The target is an NAD(P)H-dependent oxidoreductase from Actinomycetes.

Target sequence: MTRLHVISAATRPTSSGRPLARWVTEQARAHGGFEVTPVDLAEIALPFLDEPEYASTGNYAHQHTRDWSALVDSADAFLFVLPMYNGGFSAPFKNAIDFLYNEWKGKAVGLVSYSAGPTGGVPAAEMLLPVLTRLGMLPAERSVAIPGIPKLIGPEGLEAPEALVGDLAGVLEDVAALAAQCAAESVTV

Starting minibinder sequence: QDYVSISVEGNSFTLRLSLLGKDFEFEYEGKSSANMHQKLQKVYQKLAKYLGWDDEDDNEDGFVDVEFTEADLEALIAELRALFAEPDEQ

The predicted pose of the binder on its target:
Amino acid sequence: MTRLHVISAATRPTSSGRPLARWVTEQARAHGGFEVTPVDLAEIALPFLDEPEYASTGNYAHQHTRDWSALVDSADAFLFVLPMYNGGFSAPFKNAIDFLYNEWKGKAVGLVSYSAGPTGGVPAAEMLLPVLTRLGMLPAERSVAIPGIPKLIGPEGLEAPEALVGDLAGVLEDVAALAAQCAAESVTV
Amino acid sequence: QDYVSISVEGNSFTLRLSLLGKDFEFEYEGKSSANMHQKLQKVYQKLAKYLGWDDEDDNEDGFVDVEFTEADLEALIAELRALFAEPDEQ
Repeated sequence: MTRLHVISAATRPTSSGRPLARWVTEQARAHGGFEVTPVDLAEIALPFLDEPEYASTGNYAHQHTRDWSALVDSADAFLFVLPMYNGGFSAPFKNAIDFLYNEWKGKAVGLVSYSAGPTGGVPAAEMLLPVLTRLGMLPAERSVAIPGIPKLIGPEGLEAPEALVGDLAGVLEDVAALAAQCAAESVTV
Repeated sequence: QDYVSISVEGNSFTLRLSLLGKDFEFEYEGKSSANMHQKLQKVYQKLAKYLGWDDEDDNEDGFVDVEFTEADLEALIAELRALFAEPDEQ
């Protein structure tokens, strides 16, 4: 079982990211082979980065950092569910990433982005990739972007068409393969 | 249920649309990130033009609900077909 964290990166109370992340969690569980933990950054509620030492040292002064570190460290892989704000990924998400360093290294990550408009957050997801690569994470080759997401939100949550289920399954397949590859490389080294 | 999705893989993407009960799929295979982004920018412009989605300040909560007719769909699909038939700029 691959320990997968589905991180909902939006912190705005009215975010479409909550119903989307819930649907992503359900799909990842139904896909099989994952032990899925949903993570809501609004609930994690990190302050602005306040660690006196560099994250690379692992010397965390604050309990909120140590709790976040333990949560991130417990994952083998991630799905990031992220909005686009002003052409980029969100400030709270970058802040959460910046709190840690070693906990990210070598872990598979898939991207699911969204927007109310035409881009589906593709520019935000693309802007995030260099950050993930710098941390030594392994981005899935496939990613999904969902334009016009308010049209998919119904009274019972996200109303996802079959084609979107298939697209997400592709991302999950890539994440599973990368996670399995990392485990095999660990054994052989 | 009306929807649009973009599935990105490397320098390639698939655009899927289900609008007014009709399904469409457009595949793009690019040789570079720059070529893919140029094609995507034109896709965004077509979607914004016909769906009323503004491609400026494309944020999470900027939804605009506009009337979308069968004539609009025919025009959008025609423009997308032409766009995906265009060779990449170098």

All structures and outcomes here are computed, so they describe predicted interface quality and have not been checked by experiment.

## Trial 1: position 9

Mutating E to H at position 9 leaves the binder level in the prediction with its parent, the best design so far. On the binder's first strand, E9 rests against target E141 and R142, close to the like charge of E141. Histidine keeps both neighbors and hydrogen bonds to E141. The chemistry looks more comfortable but brings no advantage, so E9 stays.

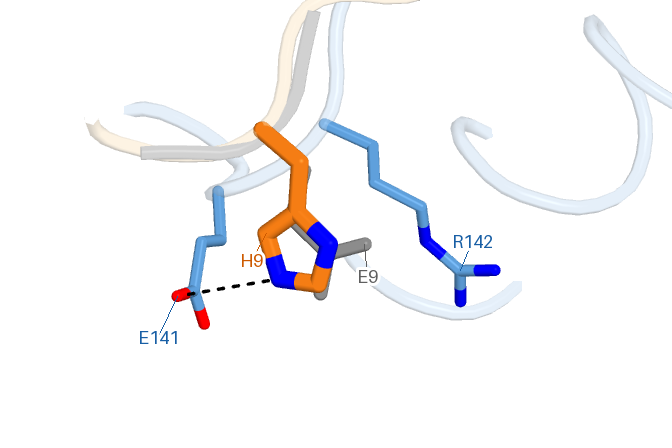
E to H at position 9, with the old side chain gray, the new one orange, and target E141 and R142 blue. Here and below, any dashes link polar atoms that lie close in one sampled model; the text goes by what most predictions agree on, which may be fewer bonds.

## Trial 2: positions 6 and 10

With I to T at position 6 and G to S at position 10, the design comes out far behind in the prediction. In the parent, I6 nestles against target V122 and P147 while its backbone bonds to that of A145, and binder G10 only grazes target E141. The variant cannot be placed reliably on the target. Threonine may weaken a hydrophobic anchor, or serine may strain a loop that needs glycine's flexibility. The effects cannot be separated, and both mutations are dropped.

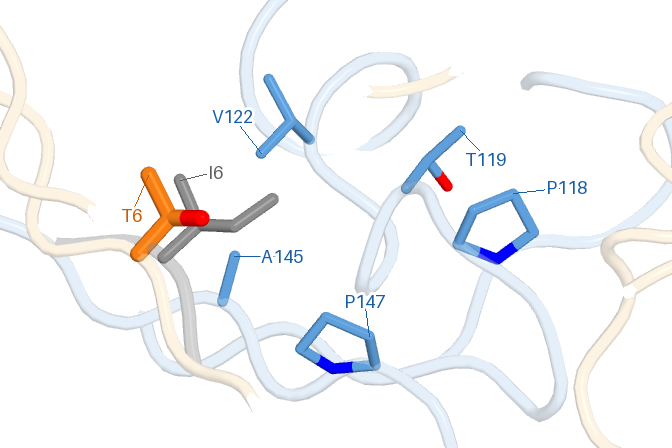
I to T at position 6, with target P118, T119, V122, A145 and P147.

## Trial 3: position 7

S to V at position 7 comes out ahead in the prediction. The serine hardly reaches target S143 and D167, whereas valine settles against R142 and D167. Binder V8 also gains contact with target V122, although binder N59 loses a backbone hydrogen bond to target A116. Charged side chains have nonpolar stems, which a hydrophobic residue probably covers better than serine can. V7 joins the parent.

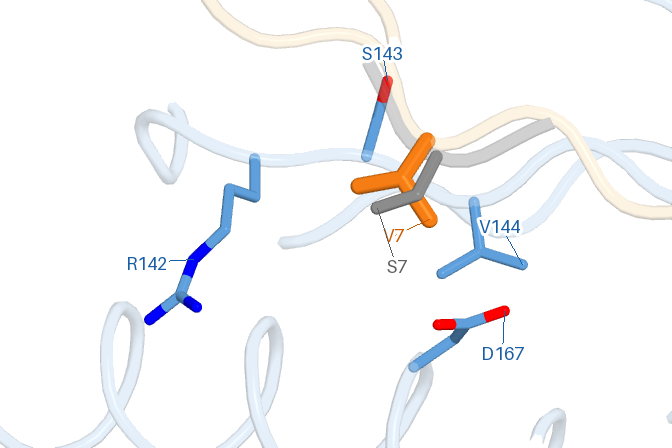
S to V at position 7, beside target R142, S143, V144 and D167.

## Trial 4: position 63

The prediction is about the same after F to G at position 63. The ring of this loop residue lies against target P150 and K151, while glycine makes no lasting contact. Removing a whole side chain without penalty suggests that it contributes little. The parent keeps F63.

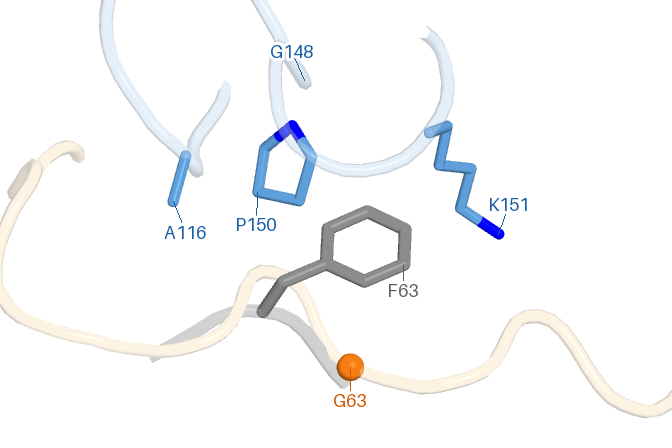
F to G at position 63, near target A116, G148, P150 and K151.

## Trial 5: positions 33 and 55

Together, S to R at position 33 and D to L at position 55 put the design ahead in the prediction. Neither old residue touches the target consistently in the parent. R33 now reaches from the binder's first helix to form a salt bridge with target E126, and L55, in a loop, leans on target P118. Binder N59 regains its backbone bond, and binder Q1 hydrogen bonds to target E159. Charge pairing and covering a nonpolar proline ring are both plausible benefits, but the trial does not isolate either. Both mutations are carried forward.

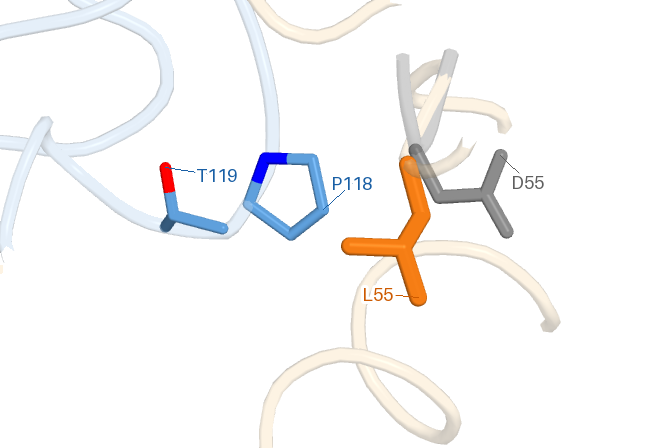
D to L at position 55, with target P118 and T119.

## Trial 6: position 63

F to Y at position 63 ties with the parent in the prediction. Here phenylalanine touches target A116, P150 and K151, while tyrosine retains only P150. As with glycine, giving up contact at this position has no evident cost. The mutation is not kept.

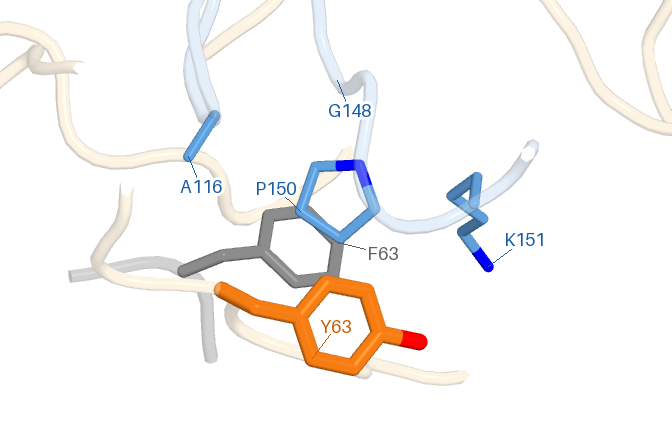
F to Y at position 63, alongside target A116, G148, P150 and K151.

## Trial 7: position 7

Changing V to F at position 7 gives an even result in the prediction. The ring holds on to target R142 and D167 and extends to V144, and binder G10 gains a backbone hydrogen bond with target E141. Losses elsewhere, including the bond from binder S5 to target D167, may offset these gains. The site appears to accept either size of hydrophobic side chain, and V7 remains.

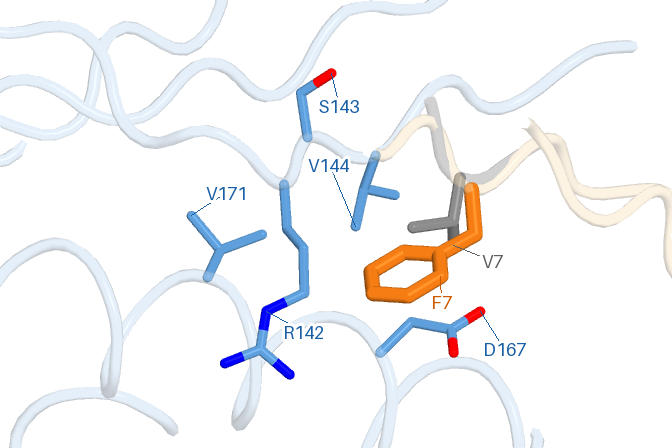
V to F at position 7, among target R142, S143, V144, D167 and V171.

## Trial 8: position 5

The variant with S to I at position 5 comes out ahead in the prediction. Serine's hydrogen bond to target D167 gives way to nonpolar contact with A163 and L164, and binder R16 now lies against D167. An exposed hydrogen bond competes with water, so burying hydrophobic surface is probably the better bargain here. I5 becomes part of the parent.

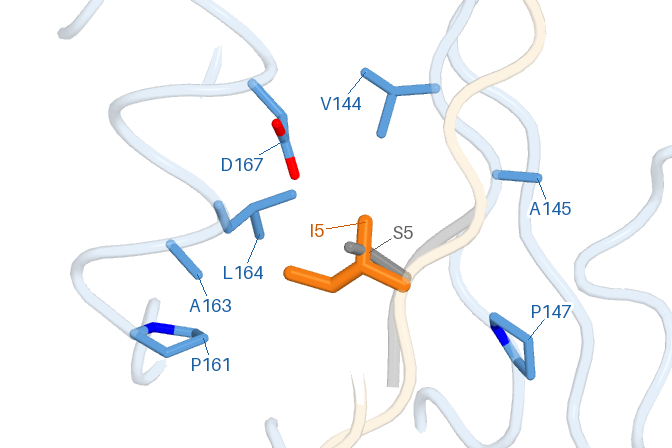
S to I at position 5, with target V144, A145, P147, P161, A163, L164 and D167.

## Trial 9: positions 3 and 37

Y to F at position 3, paired with H to Q at position 37, comes out neither ahead nor behind in the prediction. Both rings at position 3 sit against target P161 and A163, so the hydroxyl seems dispensable. Glutamine preserves histidine's hydrogen bond to target E126, though it fits less closely against that residue. Each replacement does much the same job as the original, and the parent is unchanged.

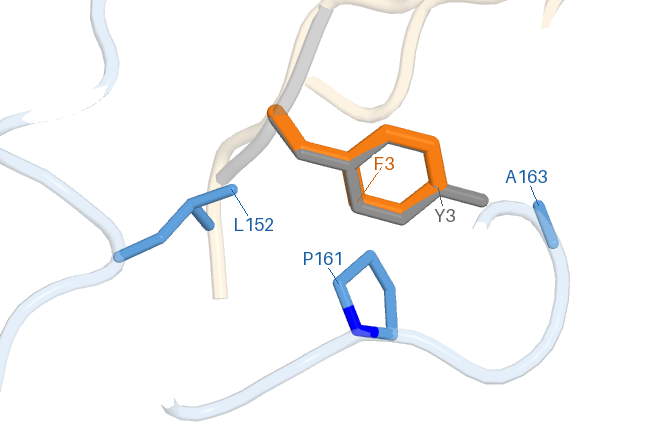
Y to F at position 3, near target L152, P161 and A163.

## Trial 10: position 5

After I to L at position 5, the prediction holds steady. Leucine covers target A163 and L164 as isoleucine does, and also reaches I146. Hydrophobic character therefore seems to matter more than where the side chain branches. I5 is retained.

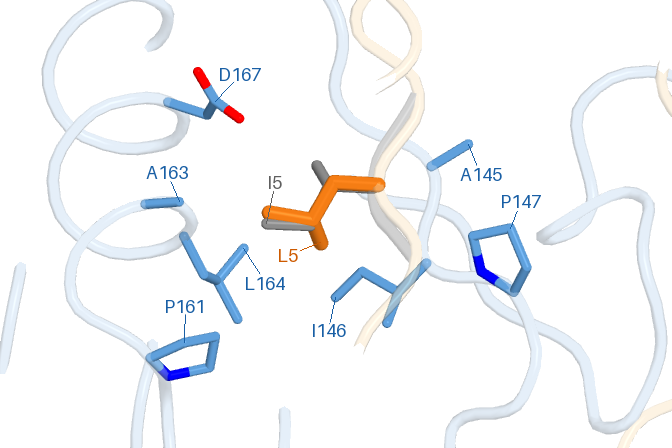
I to L at position 5, with target A145, I146, P147, P161, A163, L164 and D167.

## Trial 11: position 4

V to T at position 4 finishes level in the prediction. Threonine has nearly the shape of valine and meets the same target residue, P147, so this spot apparently tolerates a hydroxyl. Farther away, binder E60 loses its backbone bond to target M84 while binder V8 gains contact with target V122. The parent keeps V4.

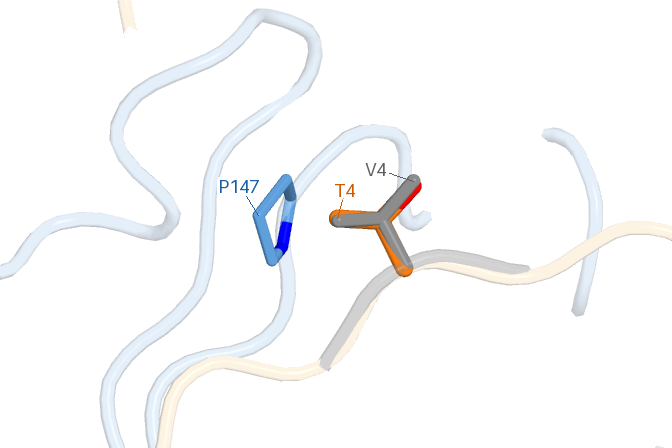
V to T at position 4, beside target P147.

## Trial 12: position 63

Mutating F to K at position 63 makes no real difference in the prediction. Lysine gives up the ring's contacts with target P150 and K151 and finds no stable partner. Binder V64 instead meets target G148 and P150 and bonds to K151 through its backbone, which suggests that the loop can adjust to compensate. F63 stays.

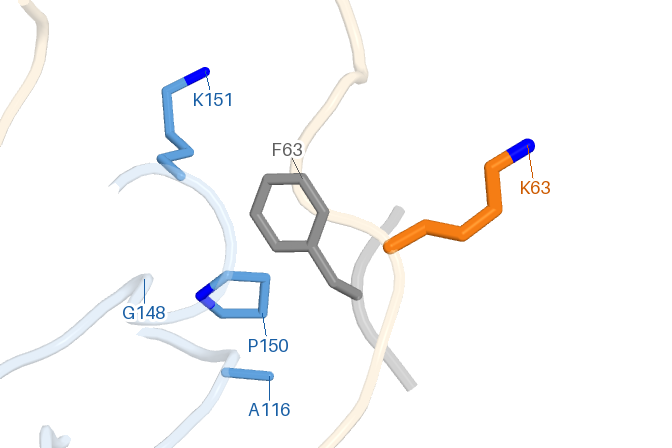
F to K at position 63, with target A116, G148, P150 and K151.

## Trial 13: position 33

R to M at position 33 comes out on a par with the parent in the prediction. Arginine's salt bridge to target E126 disappears, and methionine only brushes that residue. The bridge thus looks dispensable. This hints that binder L55 mattered more in trial 5, although that mutation has not been tested alone. R33 remains.

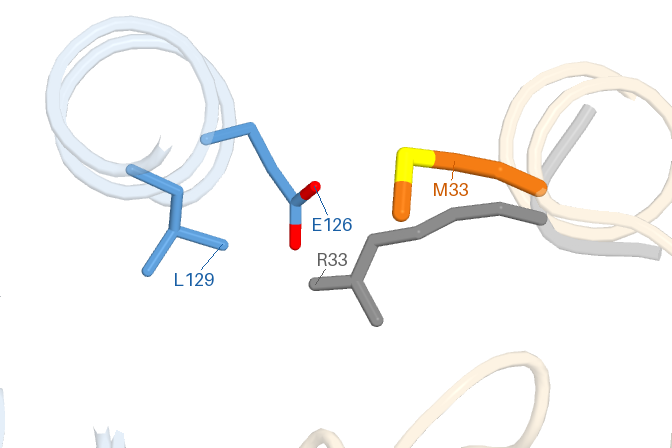
R to M at position 33, near target E126 and L129.

## Trial 14: position 8

With V to L at position 8, the design matches the parent in the prediction. The backbone hydrogen bond to target S143 survives, and the longer side chain reaches V122. However, binder I6 loses its own contact with V122, and binder V7 parts from target R142. The added bulk seems merely to redistribute contact, and V8 is kept.

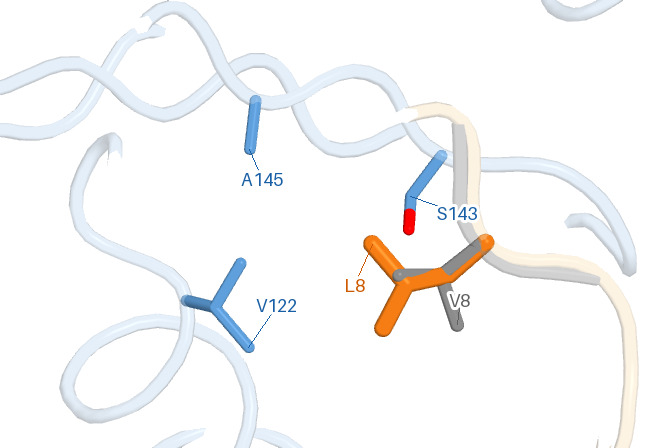
V to L at position 8, with target V122, S143 and A145.

## Trial 15: positions 33 and 47

Combining R to H at position 33 with L to D at position 47 yields a tie in the prediction. Histidine replaces the salt bridge to target E126 with a hydrogen bond. On the same binder helix, L47 rests on target P118, which aspartate scarcely reaches. A charge beside a nonpolar ring might be expected to hurt, so position 47 may be peripheral, unless the mutations offset each other. Neither is adopted.

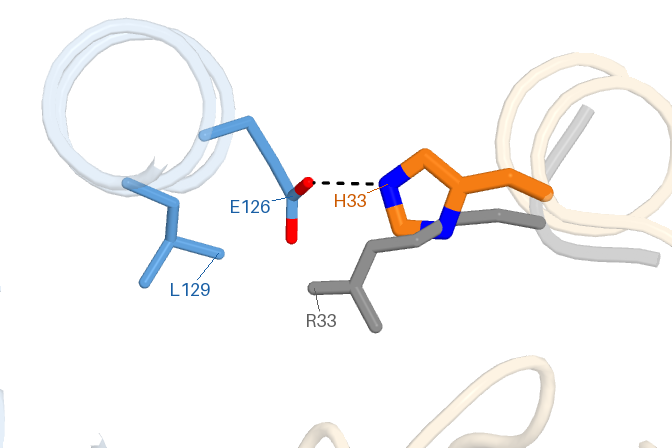
R to H at position 33, beside target E126 and L129.

## Trial 16: position 16

The prediction is essentially unchanged by R to N at position 16. From the binder's second strand, arginine lies along target D167 and forms a salt bridge with it, while the shorter, neutral asparagine makes only glancing contact. The ion pair may barely repay the cost of drawing its charges out of water. R16 stays in the parent.

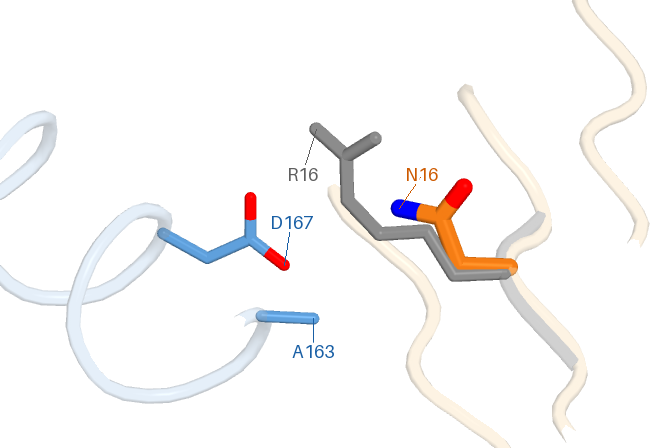
R to N at position 16, with target A163 and D167.

## Trial 17: position 1

Q to E at position 1 comes out even in the prediction. Glutamine touches target L152 and E159 and hydrogen bonds to the E159 backbone. Glutamate holds no consistent contact, perhaps because E159 repels it. Chain ends are often mobile, which could explain why the loss does not register. Q1 is retained.

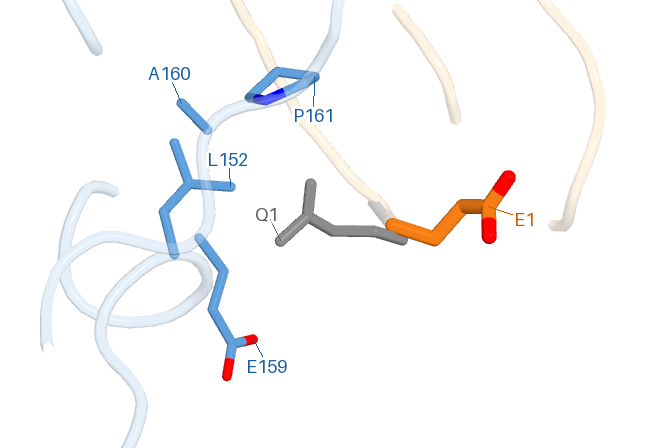
Q to E at position 1, near target L152, E159, A160 and P161.

## The best design and what the predictions favor

The best design is the parent established in trial 8. It carries S to I at position 5, S to V at position 7, S to R at position 33 and D to L at position 55. It comes out far ahead of the start in the prediction, with a confidently modelled interface.

Final sequence: QDYVIIVVEGNSFTLRLSLLGKDFEFEYEGKSRANMHQKLQKVYQKLAKYLGWDLEDDNEDGFVDVEFTEADLEALIAELRALFAEPDEQ

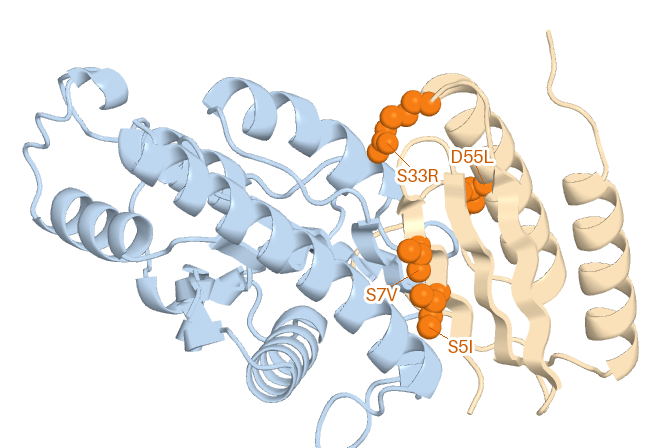
The whole final complex, with the target pale blue, the binder pale orange and the side chains that differ from the start as orange spheres.

The predictions favor a binder whose first strand pairs with the target's backbone, through binder positions 6 and 8 to target A145 and S143, and carries hydrophobic side chains. The clearest preferences are I or L at position 5, against target A163 and L164, and V or F at position 7, against target R142 and D167. They also favor L55 on target P118 together with R33 near target E126, although position 33 need not be charged.

In the model, binder Y44 and W53 also gather around target P118. Binder D58 hydrogen bonds to target S115 and T119, and binder E60 to target S15, Y85 and Y114, while binder E60 and D61 pair with target R12. These aromatic and acidic binder residues are never mutated, so the case for keeping them rests on their modelled contacts alone.

Binder positions 1, 3, 4, 8, 9, 16, 37, 47 and 63 tolerate the replacements tried, without gain. The predictions argue against serine at positions 5 and 7, and most strongly against threonine at position 6 combined with serine at position 10, so they favor leaving I6 and G10 in place.